# Fitting a Minibinder to a Streptomyces DUF2267 Protein

How does a binder cover nonpolar side chains while accommodating the charges beside them? This site on a DUF2267 domain-containing protein from Streptomyces poses that problem: its helices and loops mix alanine, leucine and isoleucine with acidic and basic residues.

Target sequence: MISHRHLVEEVASRARLGDEEAADAAVHLVLAALSSRLDPSHREHLRQAVPPHERGALDIGALRHGDAAGRGGEAPHGSADPLDELLADVARPVDATPEQALFLARTVVSRITAADTGLEADLRGALPDEFGPLFTESGPRSGRPDR

Starting 94-residue minibinder: SLRAVREEIRKIRELIKGFRGDPEVAAERTRKSIAIKMWTEKINMTKELIKGASGDELEMLLDELAGSLKMFRKALEKILERVEREDRERLGLN

In silico complex, binder last:
């Protein structure tokens, strides 16, 4: 398990956020968005891999899970990429581009999964294939088989 | 808990009340702060969930809100301290 201080320092440095409060907030936003897209079993694995300070973000995401998943017949009708939706949740508060949000999310995920290699495989299996780009730098190549 | 939330709000009010720098500069920097924007989003998400919560769920959300308010306060404190330092440096040159 990565420590809170190490996680925040790595995110601040790699994402060029300027200070620890911004990096800590970024970690919370990414984890909440990710948690809202996980079932309870995979969310619990993720919870065990994050420091206590960040675990509240997963609880926020869990409470939102039912609304995103439970809208029967109102799911995006083949128009929204679920990764794009996650990236919008991260980007919107700070007017970031989707590319900046993706880099931020990759940074958070890679630092957490580097300390728990079984977690990356579980997250890859739990999320739609469109989420492959989150895992590009943390393990085996995150390529689609063909374009 | 609710007591922790009220305490953090009180601390934020005292921080603002004690500020001795240029309020227009502080307001502009606060508005542009990435940390303030992100913690505000987290606070707003938590407040929305509180509207429908009770029991243990409500207690967890109030604790999360208090923690987010604390981080918001730390970010604000850094901004205000920097503005005050810059104002002192200008006055010291005069």
């Amino acid at each position: 398990m990565i420590s809170h201080r190490h996680l925040v320092e790595e995110v601040a440095s790699r994402a060029r956020l300027g200070d620890e409060e911004a990096a800590d907030a970024a970690v919370h936003l990414v984890l909440a968005a990710l948690s809202s897209r996980l079932d309870p079993s995979h969310r619990e694995h993720l919870r065990q891999a994050v420091p206590p300070h960040e675990r509240g973000a997963l609880d926020i995401g869990a409470l939102r899970h039912g609304d995103a998943a439970g809208r029967g017949g109102e799911a995006p009708h083949g128009s929204a990429d679920p990764l794009d939706e996650l990236l919008a949740d991260v980007a919107r508060p700070v007017d970031a581009t989707p590319e900046q949000a993706l880099f931020l999310a990759r940074t958070v995920v890679s630092r957490i999964t580097a300390a728990d290699t079984g977690l990356e495989a579980d997250l890859r299996g739990a999320l739609p294939d469109e989420f492959g780009p989150l895992f590009t730098e943390s393990g085996p190549r995150s390529g689609r088989p063909d374009r | 808990s609710l007591r922790a939330v009220r305490e953090e709000i009180r601390k934020i009010r005292e921080l603002i009340k004690g500020f001795r720098g240029d309020p227009e500069v502080a307001a502009e920097r606060t508005r542009k702060s990435i940390a303030i924007k992100m913690w505000t989003e987290k606070i707003n998400m938590t407040k929305e969930l509180i509207k429908g919560a009770s029991g243990d769920e409500l207690e967890m959300l109030l604790d999360e809100l208090a923690g987010s308010l604390k981080m918001f306060r730390k970010a604000l404190e850094k901004i205000l301290e920097r503005v005050e330092r810059e104002d002192r440096e200008r006055l010291g040159l005069n």

Nothing here is measured; all structures and effects on binding are computed. Each step mutates the running best, initially the starting design, which meets the target through its third and fourth helices.

## Step 1: lysine 42 to arginine

Binder Lys42, on helix 3, lies against target His28 and hydrogen-bonds to it. Relative to the running best, arginine greatly weakens the predicted association. No reliable binding arrangement emerges, perhaps because the broad, charged guanidinium group fits poorly here.

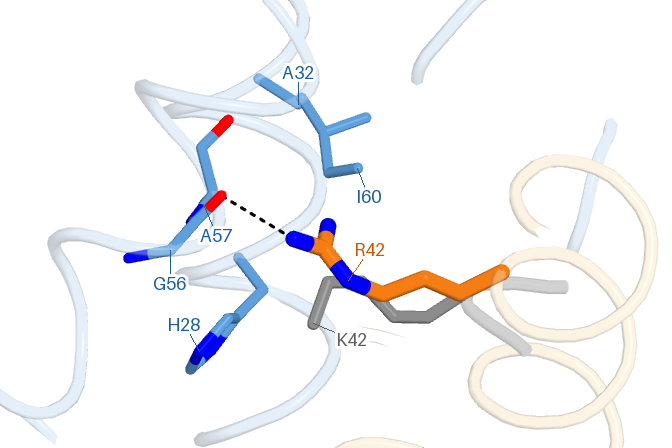
Lysine 42 (gray) to arginine (orange), with target His28, Ala57 and Ile60 in blue. These views use one predicted model apiece and draw its polar contacts as dashes; some don't hold up in repeat predictions, and the text doesn't count them.

## Step 2: methionine 38 to leucine, threonine 46 to isoleucine

On helix 3, Met38 covers target Ala25, Ala26, Leu29 and Val94, while Thr46 touches target Ile60. For the binder carrying both mutations, predicted association is strongly favored over the running best.

Leu38 keeps those partners and adds target Pro93; Ile46 retains Ile60. Binder Met45 gains target Leu29, while binder Leu49 loses Ile60. Better nonpolar packing is plausible, though neither mutation can be credited alone. Both carry forward.

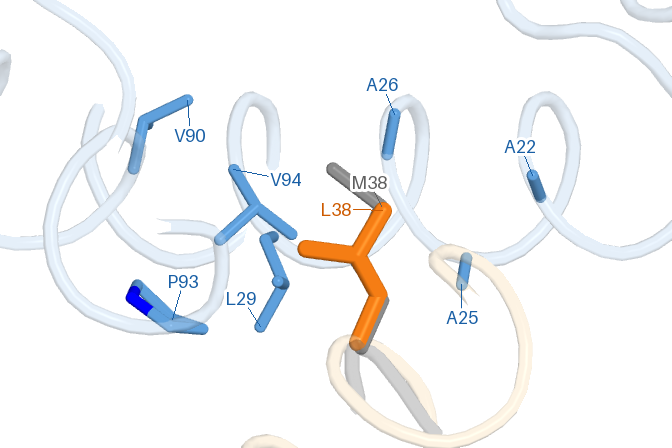
Methionine 38 to leucine, with target Ala25, Ala26, Leu29, Pro93 and Val94.

## Step 3: leucine 61 to arginine

Binder Leu61, on helix 4, touches target Leu63. Arginine appears highly detrimental to predicted binding. It forms a salt bridge with target Asp59, but the binder shifts, losing contacts with target Glu21 and Ala22. The ion pair apparently cannot repay the lost packing.

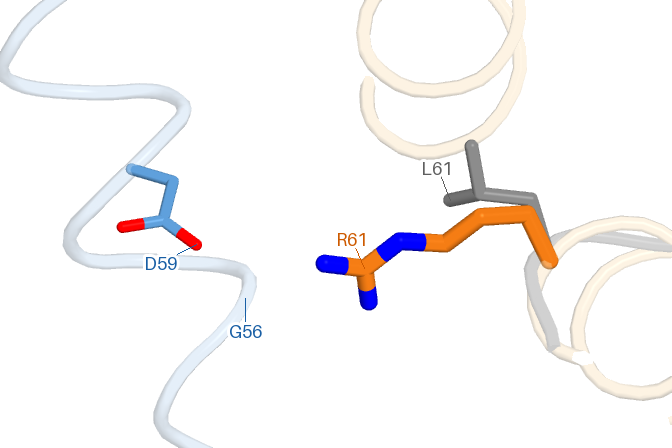
Leucine 61 to arginine near target Gly56 and Asp59, with the old binder overlaid on the new pose.

## Step 4: methionine 60 to arginine

Consider arginine in place of Met60, which rests against target Asp59 and Leu63: it worsens modelled binding sharply. Despite the nearby acid, Arg60 finds no stable partner, suggesting that methionine's nonpolar contact is what counts here.

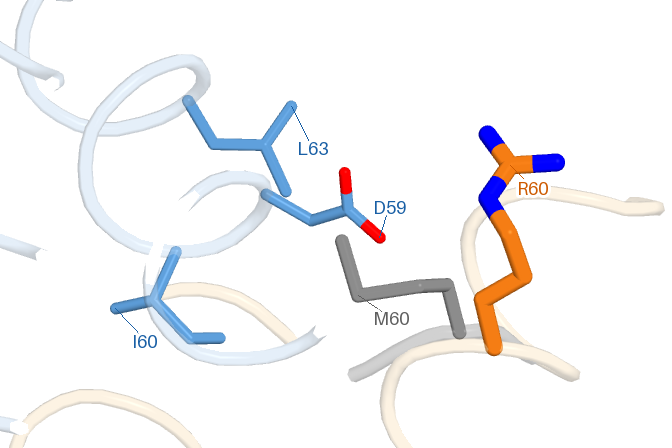
Methionine 60 to arginine, with target Asp59, Ile60 and Leu63.

## Step 5: tryptophan 39 to histidine

Trp39, on helix 3, hydrogen-bonds to the target's Glu21 backbone and covers its Asp24, Ala25 and His28. Relative to the running best, histidine greatly weakens the computed association. The binder shifts, and His39 touches target Glu21 and Ala22 without that bond. The smaller ring probably cannot supply both the indole's reach and its surface.

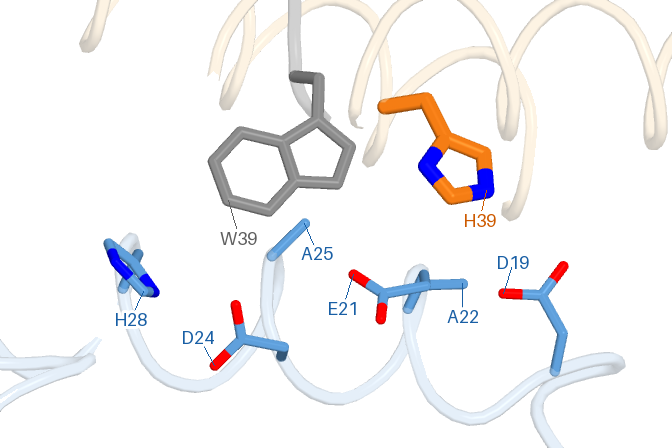
Tryptophan 39 to histidine, with target Glu21, Ala22, Asp24, Ala25 and His28.

## Step 6: lysine 42 to isoleucine, leucine 49 to isoleucine

Lys42 hydrogen-bonds to target His28; Leu49, two turns along, meets target Leu63 and Arg64. For this double mutant, predicted association is strongly disfavored relative to the running best.

Ile42 touches target Ala25, His28 and Leu29 without the hydrogen bond, and Ile49 adds target Ile60. The binder shifts, costing its Leu38 contacts and bringing its Glu64 near the target's Arg47 but also its like-charged Asp59. Either β-branched side chain might disturb the fit.

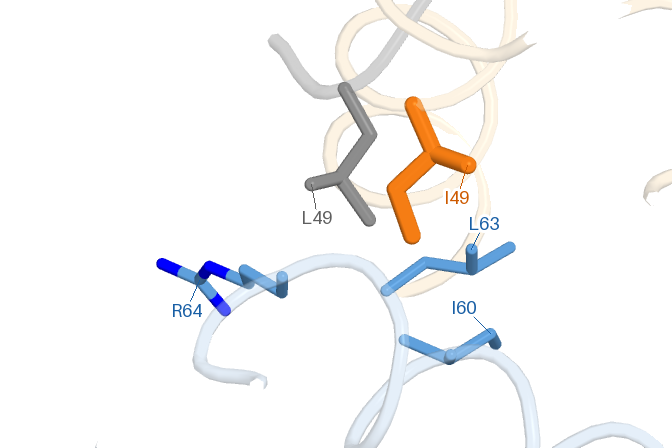
Leucine 49 to isoleucine, with target Ile60, Leu63 and Arg64.

## Step 7: glutamate 41 to valine

Glu41, on helix 3, touches target Leu29 and Pro93 and forms a salt bridge with target Arg92. Valine appears highly detrimental to predicted binding. It keeps both nonpolar partners but cannot pair with arginine, the likely cause. Binder Leu38 also loses Pro93.

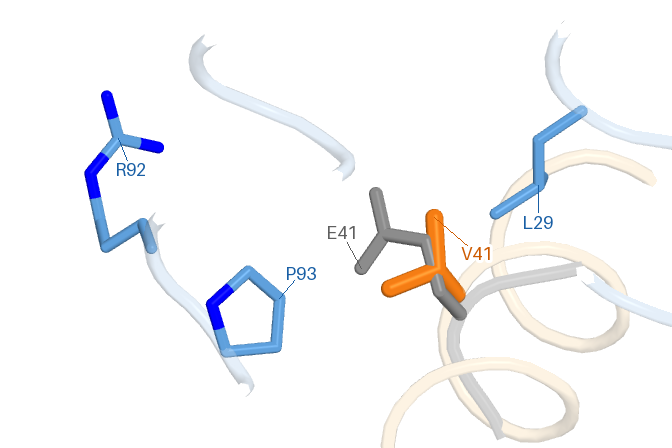
Glutamate 41 to valine, with target Leu29, Arg92 and Pro93.

## Step 8: methionine 71 to tyrosine

Met71, on helix 4, only grazes target Glu21 and Asp24. Consider tyrosine here, which worsens computed binding greatly. The ring meets target His53 instead, a change that does not explain so large a loss.

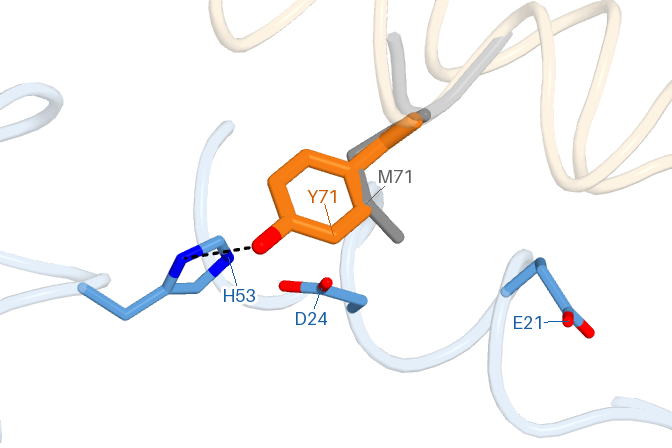
Methionine 71 to tyrosine, with target Glu21, Asp24 and His53.

## Step 9: leucine 38 to phenylalanine, alanine 75 to glutamate

Leu38 occupies the nonpolar patch around target Leu29, and Ala75 touches target Glu21. Relative to the running best, the pair greatly weakens the predicted association. The binder's placement becomes uncertain. Crowding by the ring or repulsion between glutamates could be responsible.

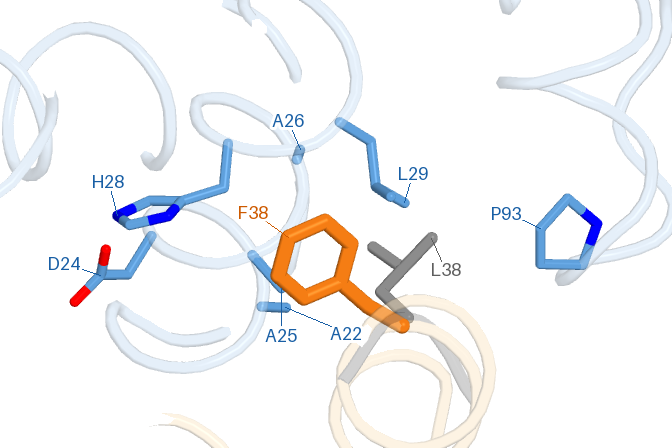
Leucine 38 to phenylalanine, overlaid on the earlier pose, with target Ala25, Ala26, Leu29 and Pro93.

## Step 10: isoleucine 46 to glutamate, glutamate 64 to arginine

Both binder residues touch target Ile60, and Glu64 also meets target Gly56. With these mutations, modelled association is heavily disfavored relative to the running best. No dependable contacts can be read. Burying a carboxylate against Ile60 may be costly, but the charge reversal could also contribute.

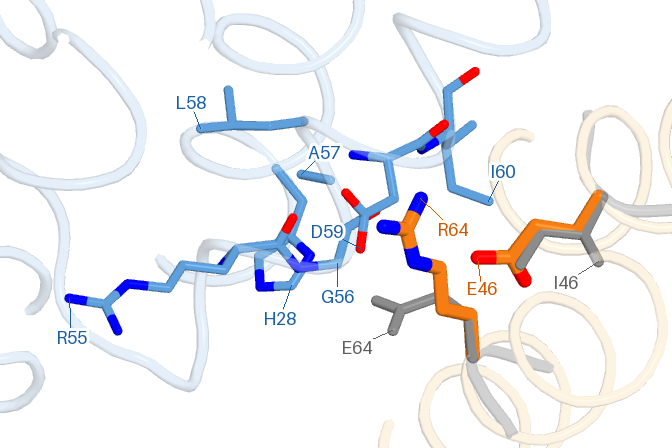
Isoleucine 46 to glutamate and glutamate 64 to arginine, overlaid on the earlier pose, with target Gly56, Asp59 and Ile60.

## Step 11: alanine 35 to arginine, glutamate 64 to valine

Ala35 sits against target Glu21 and Ala22, and Glu64 against target Gly56 and Ile60. The combination appears highly detrimental to predicted binding. The complex is left poorly defined: arginine may need more room than alanine leaves, or valine may lack glutamate's reach.

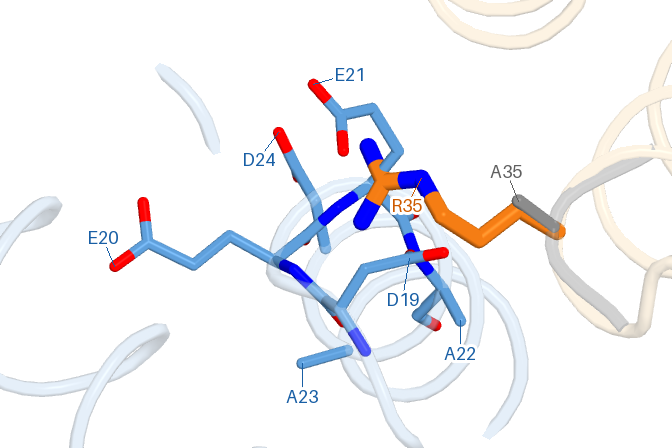
Alanine 35 to arginine, overlaid on the earlier pose, with target Asp19, Glu21 and Ala22.

## Step 12: glutamate 41 to tyrosine

Consider tyrosine in place of Glu41, the partner of target Arg92: it worsens predicted binding sharply. Tyr41 retains target Leu29 and Pro93, while binder Met45 loses Leu29. A small and a large neutral replacement both fall short, pointing to the missing charge.

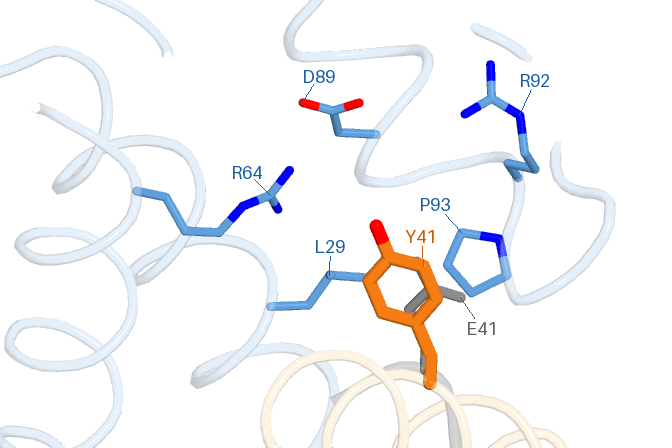
Glutamate 41 to tyrosine, with target Leu29, Arg92 and Pro93.

## Step 13: isoleucine 34 to alanine

Ile34, on helix 3, contacts target Ala22 and Val94. Relative to the running best, alanine leaves the predicted association about the same. Ala34 merely brushes those partners, and binder Leu38 and Met45 lose some contacts. Bulk here seems dispensable, but the mutation is not carried forward.

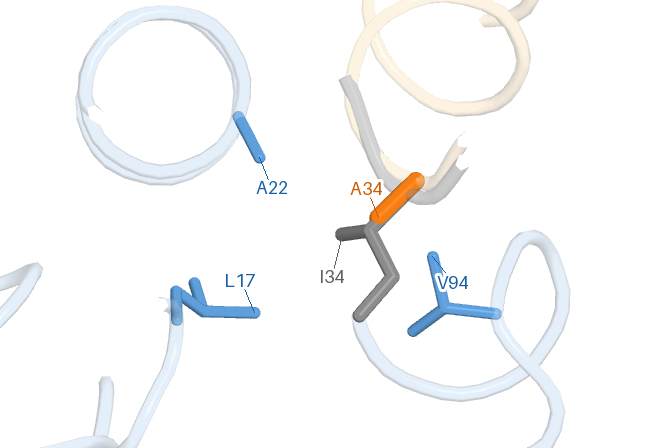
Isoleucine 34 to alanine, with target Leu17, Ala22 and Val94.

## Step 14: alanine 35 to lysine, lysine 78 to tyrosine

Ala35 touches target Glu21 and Ala22, while Lys78, on helix 4, forms a salt bridge with that glutamate. For this variant, computed association is strongly disfavored relative to the running best. No trustworthy arrangement results. Crowding at position 35 and loss of the ion pair are both plausible causes.

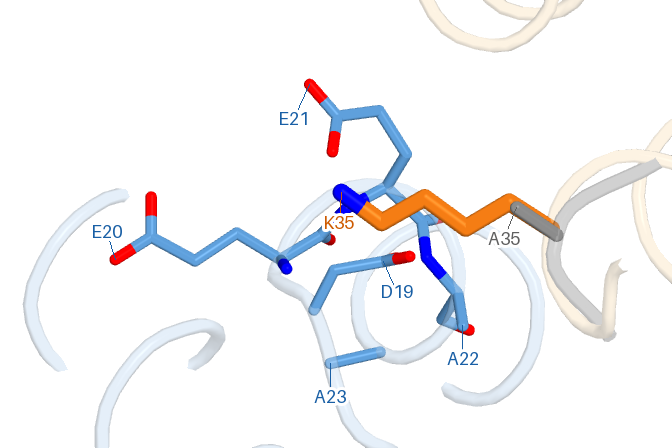
Alanine 35 to lysine, overlaid on the earlier pose, with target Asp19, Glu21 and Ala22.

## Step 15: lysine 42 to tyrosine

Binder Lys42 engages only target His28. Tyrosine appears beneficial to predicted binding. Its ring contacts target His28, Leu29, Ala57 and Ile60, and it hydrogen-bonds to the Ala57 backbone. Binder Leu49 regains Ile60, and binder Met71 settles against target Glu21.

A neutral ring with a polar tip probably bridges the two target helices in a way that arginine and isoleucine cannot. The mutation carries forward.

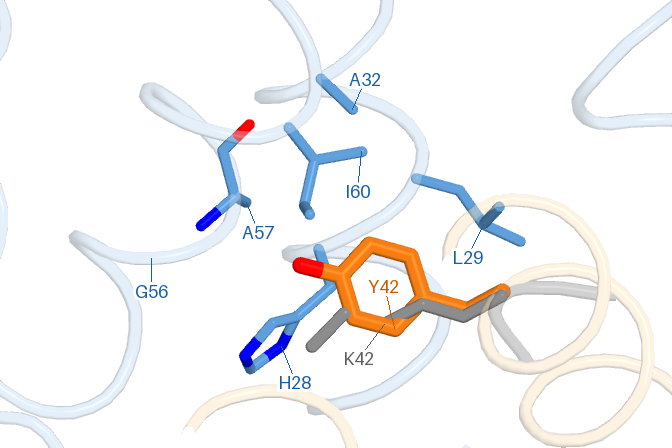
Lysine 42 to tyrosine, with target His28, Leu29, Ala57 and Ile60.

## Step 16: methionine 71 to glycine, alanine 75 to leucine

Met71 now contacts target Glu21 and Asp24, and Ala75 touches the same glutamate. Consider the two mutations together, which worsen predicted binding. Leu75 keeps Glu21, but Gly71 scarcely reaches it. Binder Lys74 gains a salt bridge there, while binder Ala35 and Leu38 lose contacts. Glycine may loosen the helix, or leucine may crowd the interface.

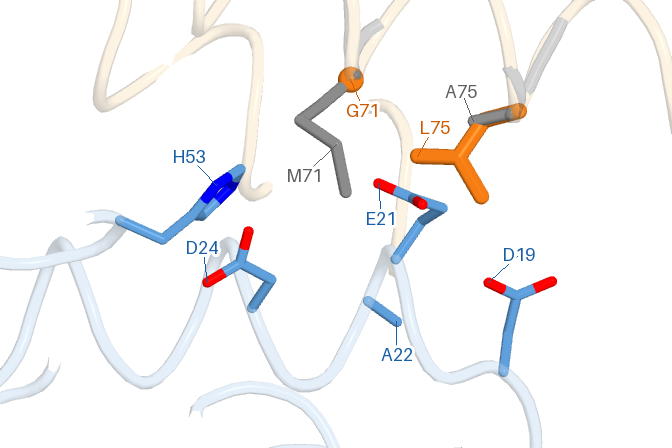
Methionine 71 to glycine and alanine 75 to leucine, with target Glu21 and Asp24.

## The resulting design

The overall best combines methionine 38 to leucine, threonine 46 to isoleucine and lysine 42 to tyrosine, and is predicted to bind far better than the start, with a confidently modelled interface.

Final sequence: SLRAVREEIRKIRELIKGFRGDPEVAAERTRKSIAIKLWTEYINMIKELIKGASGDELEMLLDELAGSLKMFRKALEKILERVEREDRERLGLN

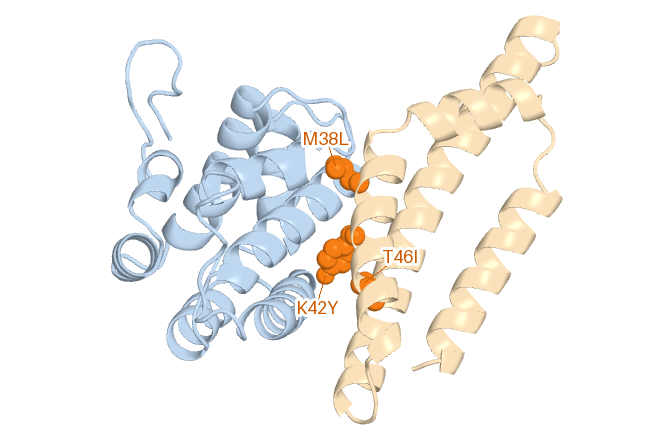
The final complex, with the target pale blue, the binder pale orange and the mutated side chains as orange spheres.

## What this target wants

The predictions favor a nonpolar face on binder helix 3: Leu38 near target Leu29 and Ile46 against target Ile60, supported only as a pair. They also favor aromatics that hydrogen-bond to the target backbone, Trp39 and Tyr42, and an acid at position 41 opposite target Arg92. On helix 4, they favor keeping Met60 and Leu61 against target Leu63, and Met71 beside target Glu21. Position 34 tolerates alanine.

The predictions disfavor arginine at binder positions 42, 60 and 61, histidine at 39, valine or tyrosine at 41, and tyrosine at 71. On the weaker evidence of paired mutations, they also favor keeping positions 35 and 75 small and retaining Glu64 and Lys78.